Researcher: The target is N-alpha-acetyltransferase 60 from Agaricales: MAPKDSIAIRPFISADMPQLQELHSALIPVPYPSSFFLNQLIQSNHLCLVAHDTSLVQGPVAFVTASLRKQGDMDQHIQLLTLGVLPSHQSKGLARRLVLQVVAALNPSGGQISVHTHVCTTNTPGQHFYESLGMRLRMQDHHPVIARNVYSYSTRSRPHVQALPNHEQDLFRSRDAYFMEGRIQGY

The starting design is a 68-residue minibinder: MTNEEALEQNRELLEFLKKKYREKAGEEPERKFFEGDDFYSLPDELIEKVDRIIDENLPEFLEAFENR

Computed backbone of the complex, before any changes:
Amino acid sequence: MAPKDSIAIRPFISADMPQLQELHSALIPVPYPSSFFLNQLIQSNHLCLVAHDTSLVQGPVAFVTASLRKQGDMDQHIQLLTLGVLPSHQSKGLARRLVLQVVAALNPSGGQISVHTHVCTTNTPGQHFYESLGMRLRMQDHHPVIARNVYSYSTRSRPHVQALPNHEQDLFRSRDAYFMEGRIQGY
Amino acid sequence: MTNEEALEQNRELLEFLKKKYREKAGEEPERKFFEGDDFYSLPDELIEKVDRIIDENLPEFLEAFENR
């Protein structure tokens, strides 16, 4: 009988930086600079959670980063920045756990809050995942809103599609993203 | 490691990197990065310098911390 739950989720700490950077590179072909990760430790409105499998002697197997943003008087939302789960740990509800926990931590008063994300137009599994959380494509004039070149960074930011964990589909073939949003209660 | 120990390690890292960055870049650039509210609006050249300082000094910091 497998343990009920060998997954431990906690905030990202400085000791995680090398392994988290490697995990991001393995799962997301767009490079994220060291300062992005350090910023998660500096800014009180940002949070990165990491998941470890305590049955293994290895580094983190999943992560989520998000920021709480405020525009206007009552216009608060949480922006999901990165989310990834190693193939060995996918399809076990871990991504959902991470999103719900980071939302809860960034919205301590509780209740539902607007959550926003960008998802690559070719990342169909990611789109379905966000839909399962109650998020929908933002629409304008009956067409999805598209952010162009979201994944086009500096010349040192070459995508590494061969390193993607999803062997059935190139999740990042397009540099364009849909905007998805919805109200989510964290837990 | 406990959450309290993790938070203390994070504070020590931030203080260490602030010192290194101020030594190389000066007080104003250090303040803009470490005390600023909007990471995504910072100039690319400031970000690149911070990245270099982190990459050059993080291994030394982590090794020293593990040896405590």
């Amino acid at each position: 009988m497998a343990p009920k739950d060998s997954i431990a989720i906690r905030p990202f700490i400085s000791a995680d930086m090398p392994q988290l950077q490697e995990l991001h590179s393995a799962l997301i072909p767009v490079p994220y600079p060291s300062s992005f990760f350090l910023n998660q430790l500096i800014q009180s409105n940002h949070l990165c959670l990491v998941a470890h499998d305590t049955s293994l002697v290895q580094g983190p197997v999943a992560f989520v980063t998000a920021s709480l943003r405020k525009q206007g008087d009552m216009d608060q939302h949480i922006q999901l920045l990165t989310l990834g789960v190693l193939p060995s740990h996918q399809s076990k509800g871990l991504a959902r756990r991470l999103v719900l926990q980071v939302v809860a931590a960034l919205n301590p008063s509780g209740g539902q809050i607007s959550v926003h994300t960008h998802v690559c137009t070719t990342n169909t599994p990611g789109q379905h995942f966000y839909e399962s959380l109650g998020m929908r494509l933002r629409m304008q004039d009956h067409h999805p809103v598209i952010a162009r070149n979201v994944y086009s960074y500096s010349t040192r930011s070459r995508p590494h599609v061969q390193a993607l964990p999803n062997h059935e589909q190139d999740l990042f073939r397009s540099r364009d993203a849909y905007f998805m949003e919805g109200r989510i209660q964290g837990y | 490691m406990t959450n309290e120990e993790a938070l203390e390690q994070n504070r020590e890292l931030l203080e260490f990197l602030k010192k290194k960055y101020r030594e190389k870049a000066g007080e104003e650039p250090e303040r803009k990065f470490f005390e600023g509210d909007d990471f995504y609006s910072l100039p690319d050249e400031l970000i690149e310098k911070v990245d270099r300082i982190i990459d050059e000094n993080l291994p030394e910091f982590l090794e020293a911390f593990e040896n405590r």

Where do they meet?

Modeller: The binder's three helices cover a largely helical target surface, where hydrophobic M17, P18, L38, L41 and I42 lie among polar S14, S34, S35 and N39. Every complex here is modelled and every outcome predicted, with nothing measured.

Researcher: The first round is I47→V, in helix 3, where isoleucine grazes target S35. What happens?

Modeller: Predicted affinity is essentially unchanged, so the starting design remains the incumbent. Valine brushes target S35 and R156, and probably neither side chain contributes much.

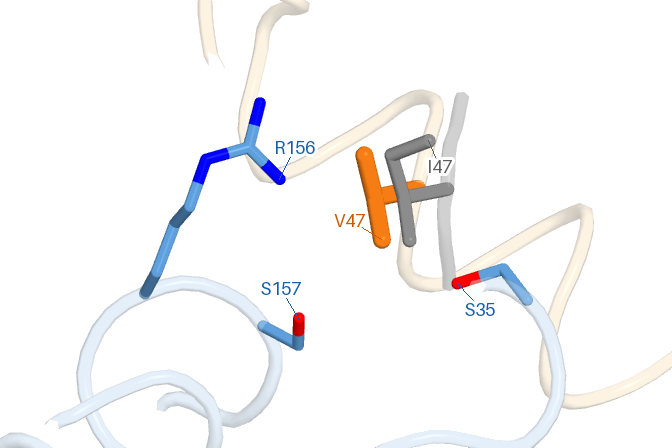
I47→V near target S35, R156 and S157, with the old side chain gray, the new orange and target residues blue. Each close-up shows one of several predicted models, with close polar atoms joined by dashes; only those that persist from model to model count as bonds in the text.

Researcher: And D51→N? This helix 3 aspartate hydrogen-bonds to target S35, including its backbone.

Modeller: The mutation is expected to enhance affinity and is kept. Asparagine only grazes S35, but the pose shifts, bringing binder M1 against target R10, and binder N3 and A6 against target P11. Removing a charge may make this position cheaper to bury.

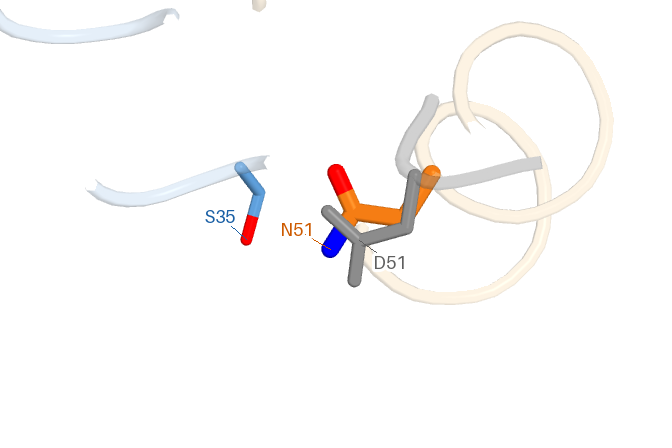
D51→N beside target S35, with the old binder laid onto the new pose.

Researcher: What about G36→K, at a loop glycine lightly touching target Q43?

Modeller: It scores far below the incumbent, with no reliable placement on the target. The loop may need glycine's small size or backbone freedom.

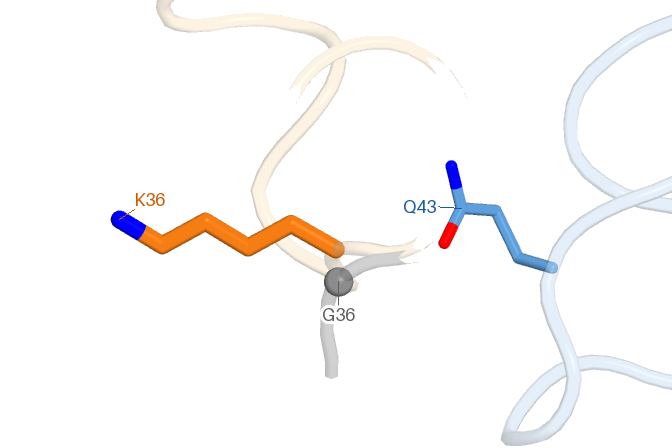
G36→K beside target Q43.

Researcher: L13→A changes a helix 1 leucine resting against target L41 and I42. The result?

Modeller: The predicted effect is strongly negative, and the binding mode becomes uncertain. Alanine probably leaves a gap over that hydrophobic patch.

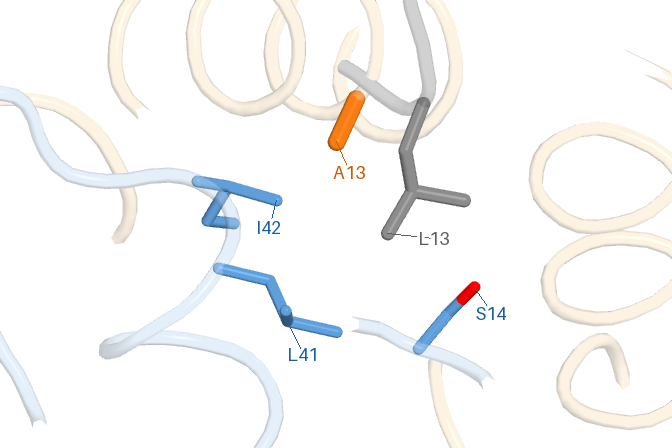
L13→A with target S14, L41 and I42.

Researcher: How does L62→V fare, in helix 3, where leucine skims target S14 and M17?

Modeller: It makes a much poorer predicted binder, without a dependable pose. Valine is shorter and branches near the backbone, which may cost both reach and helix stability.

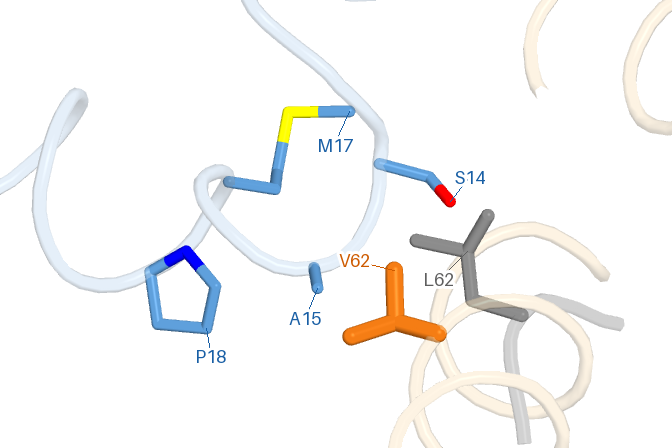
L62→V laid onto the earlier pose, with target S14, A15, M17 and P18.

Researcher: And E66→P, further along that helix, where glutamate just reaches target A15?

Modeller: Expected affinity falls sharply, and no clear complex emerges. The small original contact hardly explains that, though proline may distort the helix end.

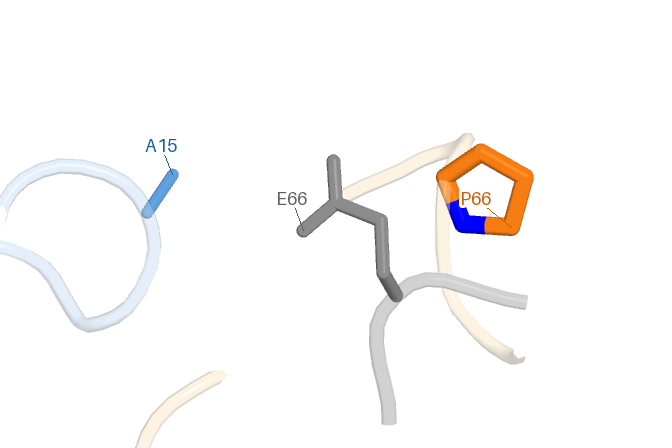
E66→P beside target A15.

Researcher: D38→H replaces a loop aspartate in slight contact with target N45. What follows?

Modeller: The variant scores far below the incumbent and cannot be placed reliably. The contacts offer no explanation.

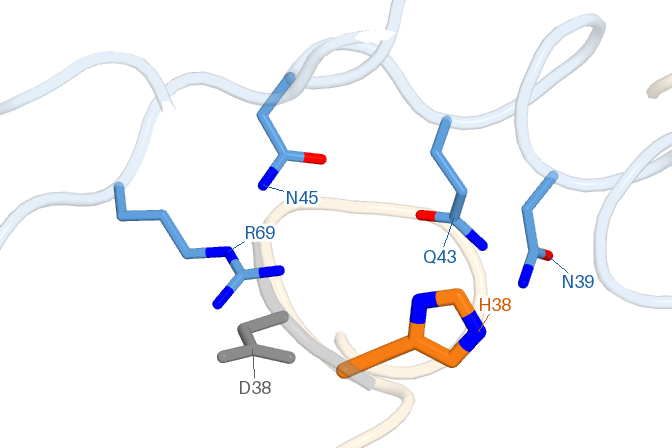
D38→H laid onto the earlier pose, with target N39, Q43, N45 and R69.

Researcher: What of N10→W + L58→Q? In helix 1, N10 hydrogen-bonds to the target's F12 backbone and lies against its L41. In helix 3, L58 grazes target S34.

Modeller: Together they are expected to reduce affinity greatly, leaving the pose unresolved. Tryptophan may crowd a polar contact, or glutamine may weaken hydrophobic packing, but their effects cannot be separated.

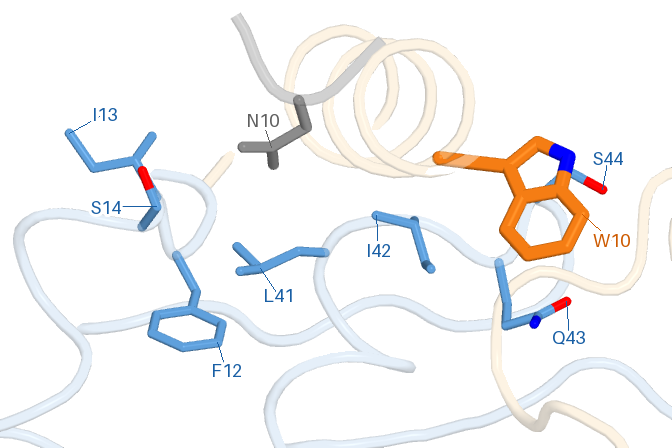
N10→W laid onto the earlier pose, with target residues including F12 and L41.

Researcher: And L62→Q, at the leucine skimming target S14 and M17?

Modeller: The predicted effect is negative. Glutamine meets target S14 and hydrogen-bonds to its backbone, which apparently does not repay burying a polar group. Its length and ease in a helix may explain why it loses less than valine.

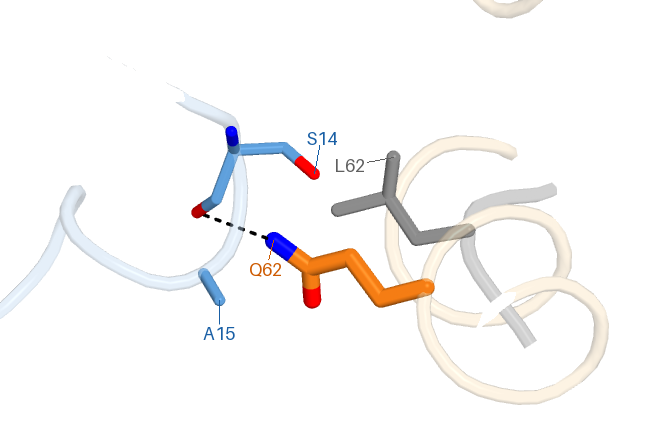
L62→Q near target S14 and A15, with the old binder laid onto the new pose.

Researcher: N51→L changes the asparagine grazing target S35. How does it compare?

Modeller: It is a far poorer predicted binder, with no trustworthy pose. Taken with aspartate, this suggests the position suits something uncharged but still polar.

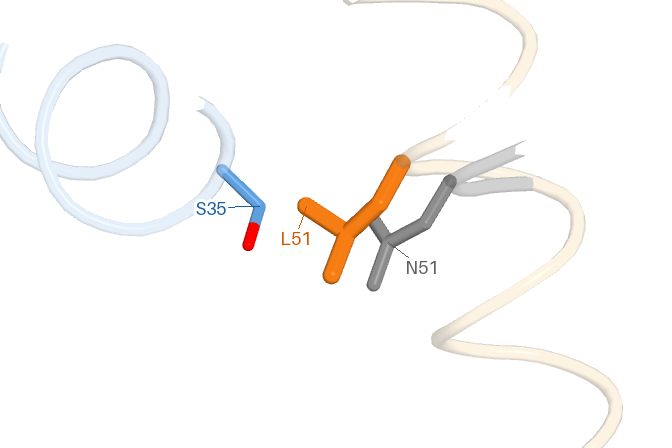
N51→L laid onto the earlier pose, beside target S35.

Researcher: What about L14→Y, where the helix 1 leucine sits against target I42?

Modeller: It scores below the incumbent. Tyrosine keeps that contact, but binder M1 loses target R10 and binder F39 loses target N39. The larger ring may disturb the surrounding fit.

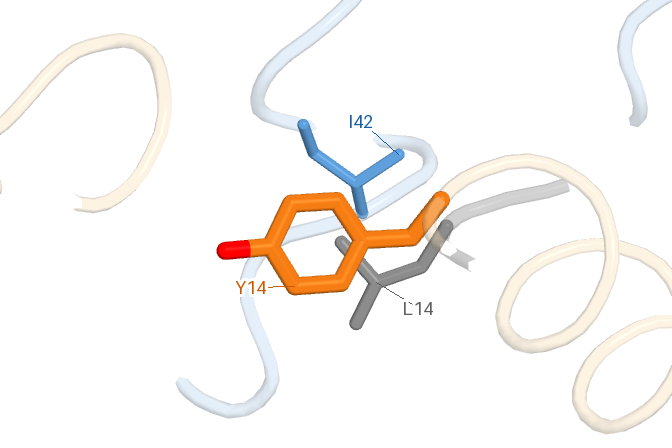
L14→Y beside target I42.

Researcher: And D44→L, in helix 3, where aspartate brushes target R156?

Modeller: A large loss of affinity is predicted, with no settled arrangement. Leucine probably forfeits an attraction to the positively charged arginine.

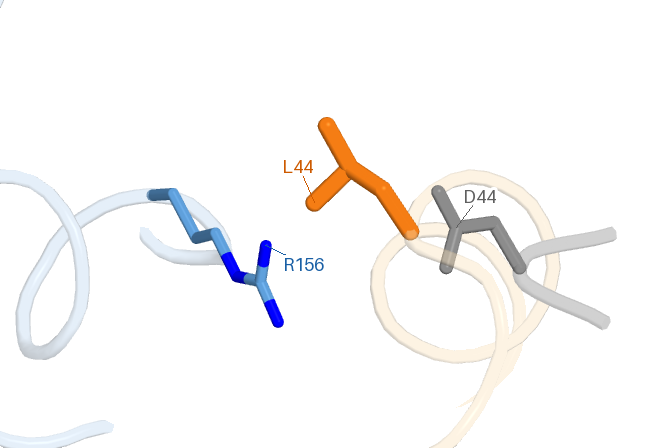
D44→L beside target R156.

Researcher: Y40→T replaces a loop tyrosine lying against target Y153. Its effect?

Modeller: Strongly negative in the predictions, and the binder's position becomes doubtful. Threonine likely cannot replace the ring's broad surface.

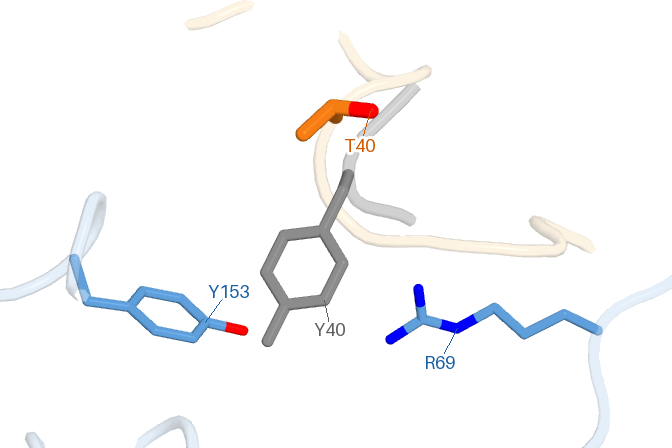
Y40→T laid onto the earlier pose, with target R69 and Y153.

Researcher: How about Q9→E + F65→L? Q9, in helix 1, lightly touches target I13 and S14, while F65, in helix 3, grazes that same serine.

Modeller: The pair scores above the incumbent and is carried forward. E9 hydrogen-bonds to target S14, which L65 only brushes. The pose shifts: contacts with target R10 and P11 go, while binder N10 bonds to the target's L41 backbone and binder L13 and F39 meet target L38 and S35, respectively. Glutamate is a good acceptor for a serine hydroxyl, but neither mutation can be credited alone.

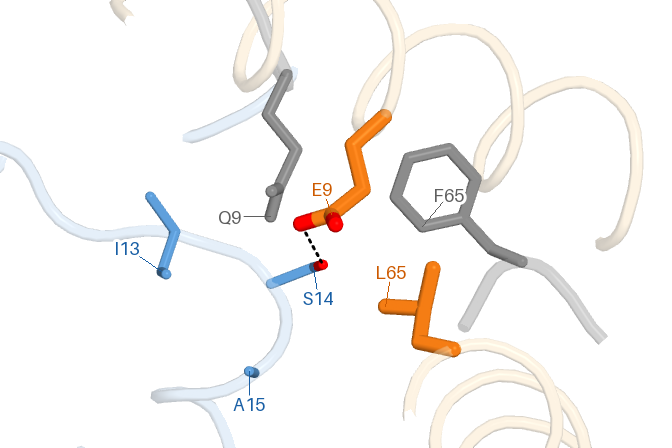
Q9→E + F65→L with target I13, S14 and A15.

Researcher: What does L62→V do in this background, with leucine now against target P18?

Modeller: It is again expected to reduce affinity sharply, and gives no reliable pose. Valine seems to suit this position in neither arrangement.

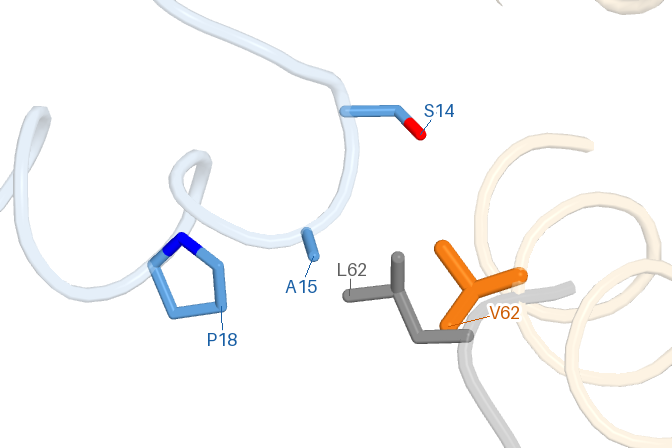
L62→V with target S14, A15 and P18.

Researcher: And I47→F? The isoleucine currently makes no consistent target contact.

Modeller: That gives a better predicted binder, which becomes the incumbent. Phenylalanine lies against target P33 and R156, apparently spanning a gap that isoleucine and valine cannot fill. The binder's Y40 backbone also gains a hydrogen bond to target R156, and binder N51 one to the target's S34 backbone.

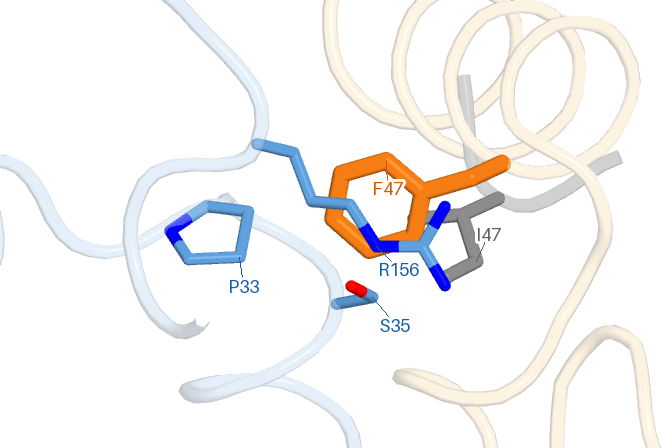
I47→F with target P33, S35 and R156.

Researcher: How does G36→K fare here, with glycine brushing target N39 and Q43?

Modeller: It scores far below the incumbent, again without a clear placement. That strengthens the inference that this loop needs glycine's compactness or flexibility.

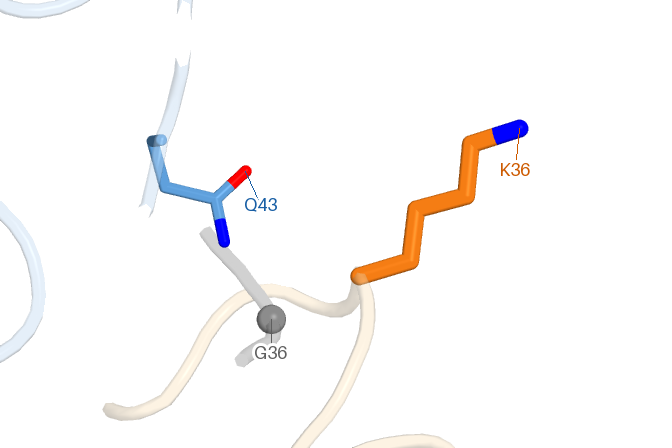
G36→K laid onto the earlier pose, beside target Q43.

Researcher: What about A6→I + F39→P? A6, in helix 1, grazes target I13, and loop residue F39 covers target S35, F36 and N39.

Modeller: The predicted effect is positive, and both are kept. I6 rests on target P11 and I13, while P39 retains target S35 and N39 but not F36. Added hydrophobic contact or a stiffer loop could be responsible, and the round does not distinguish them.

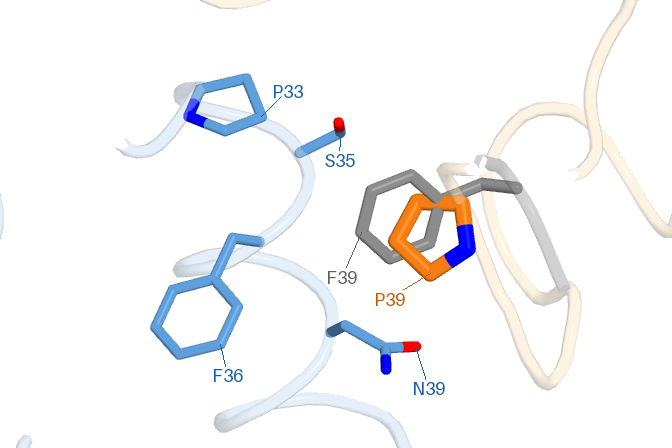
F39→P with target P33, S35, F36 and N39.

Researcher: Which design is best overall?

Modeller: The one carrying A6→I + Q9→E + F39→P + I47→F + D51→N + F65→L. It is a far better predicted binder than the start, with a confidently modelled interface: MTNEEILEENRELLEFLKKKYREKAGEEPERKFFEGDDPYSLPDELFEKVNRIIDENLPEFLEALENR

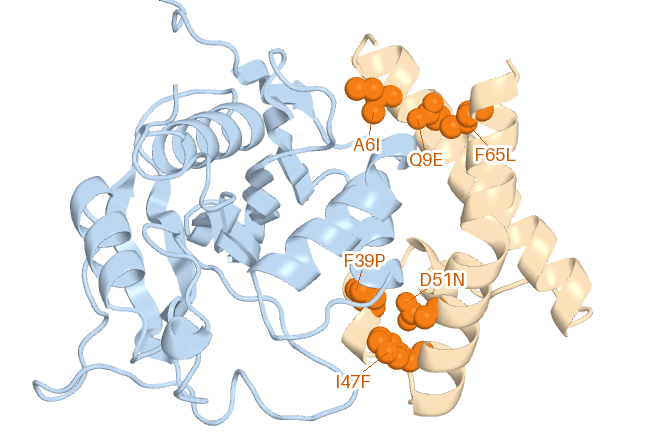
The final complex, with the target pale blue, the binder pale orange and mutated side chains as orange spheres.

Researcher: So what does this target want from a binder?

Modeller: The predictions favor aliphatic side chains over its hydrophobic surface: binder L13, L14 and L17 on target L38 and I42, and binder L58 and L62 on target M17 and P18. They also favor an aromatic ring at binder 47, reaching target P33 and R156.

Polar partners complete the modelled interface. A neutral amide at binder 51 bonds to target S34 and S35, binder D55 to target S34, and binder N10 to the target's L41 backbone, while binder D44 forms a salt bridge with target R156. Binder I6, E9, P39 and L65 have support only from paired mutations.

In the binder, the predictions favor keeping G36, Y40 and D38. They argue against shrinking L13 to alanine, enlarging L14 to tyrosine, placing leucine at 44 or 51, replacing L62 with valine or glutamine, and putting proline at 66.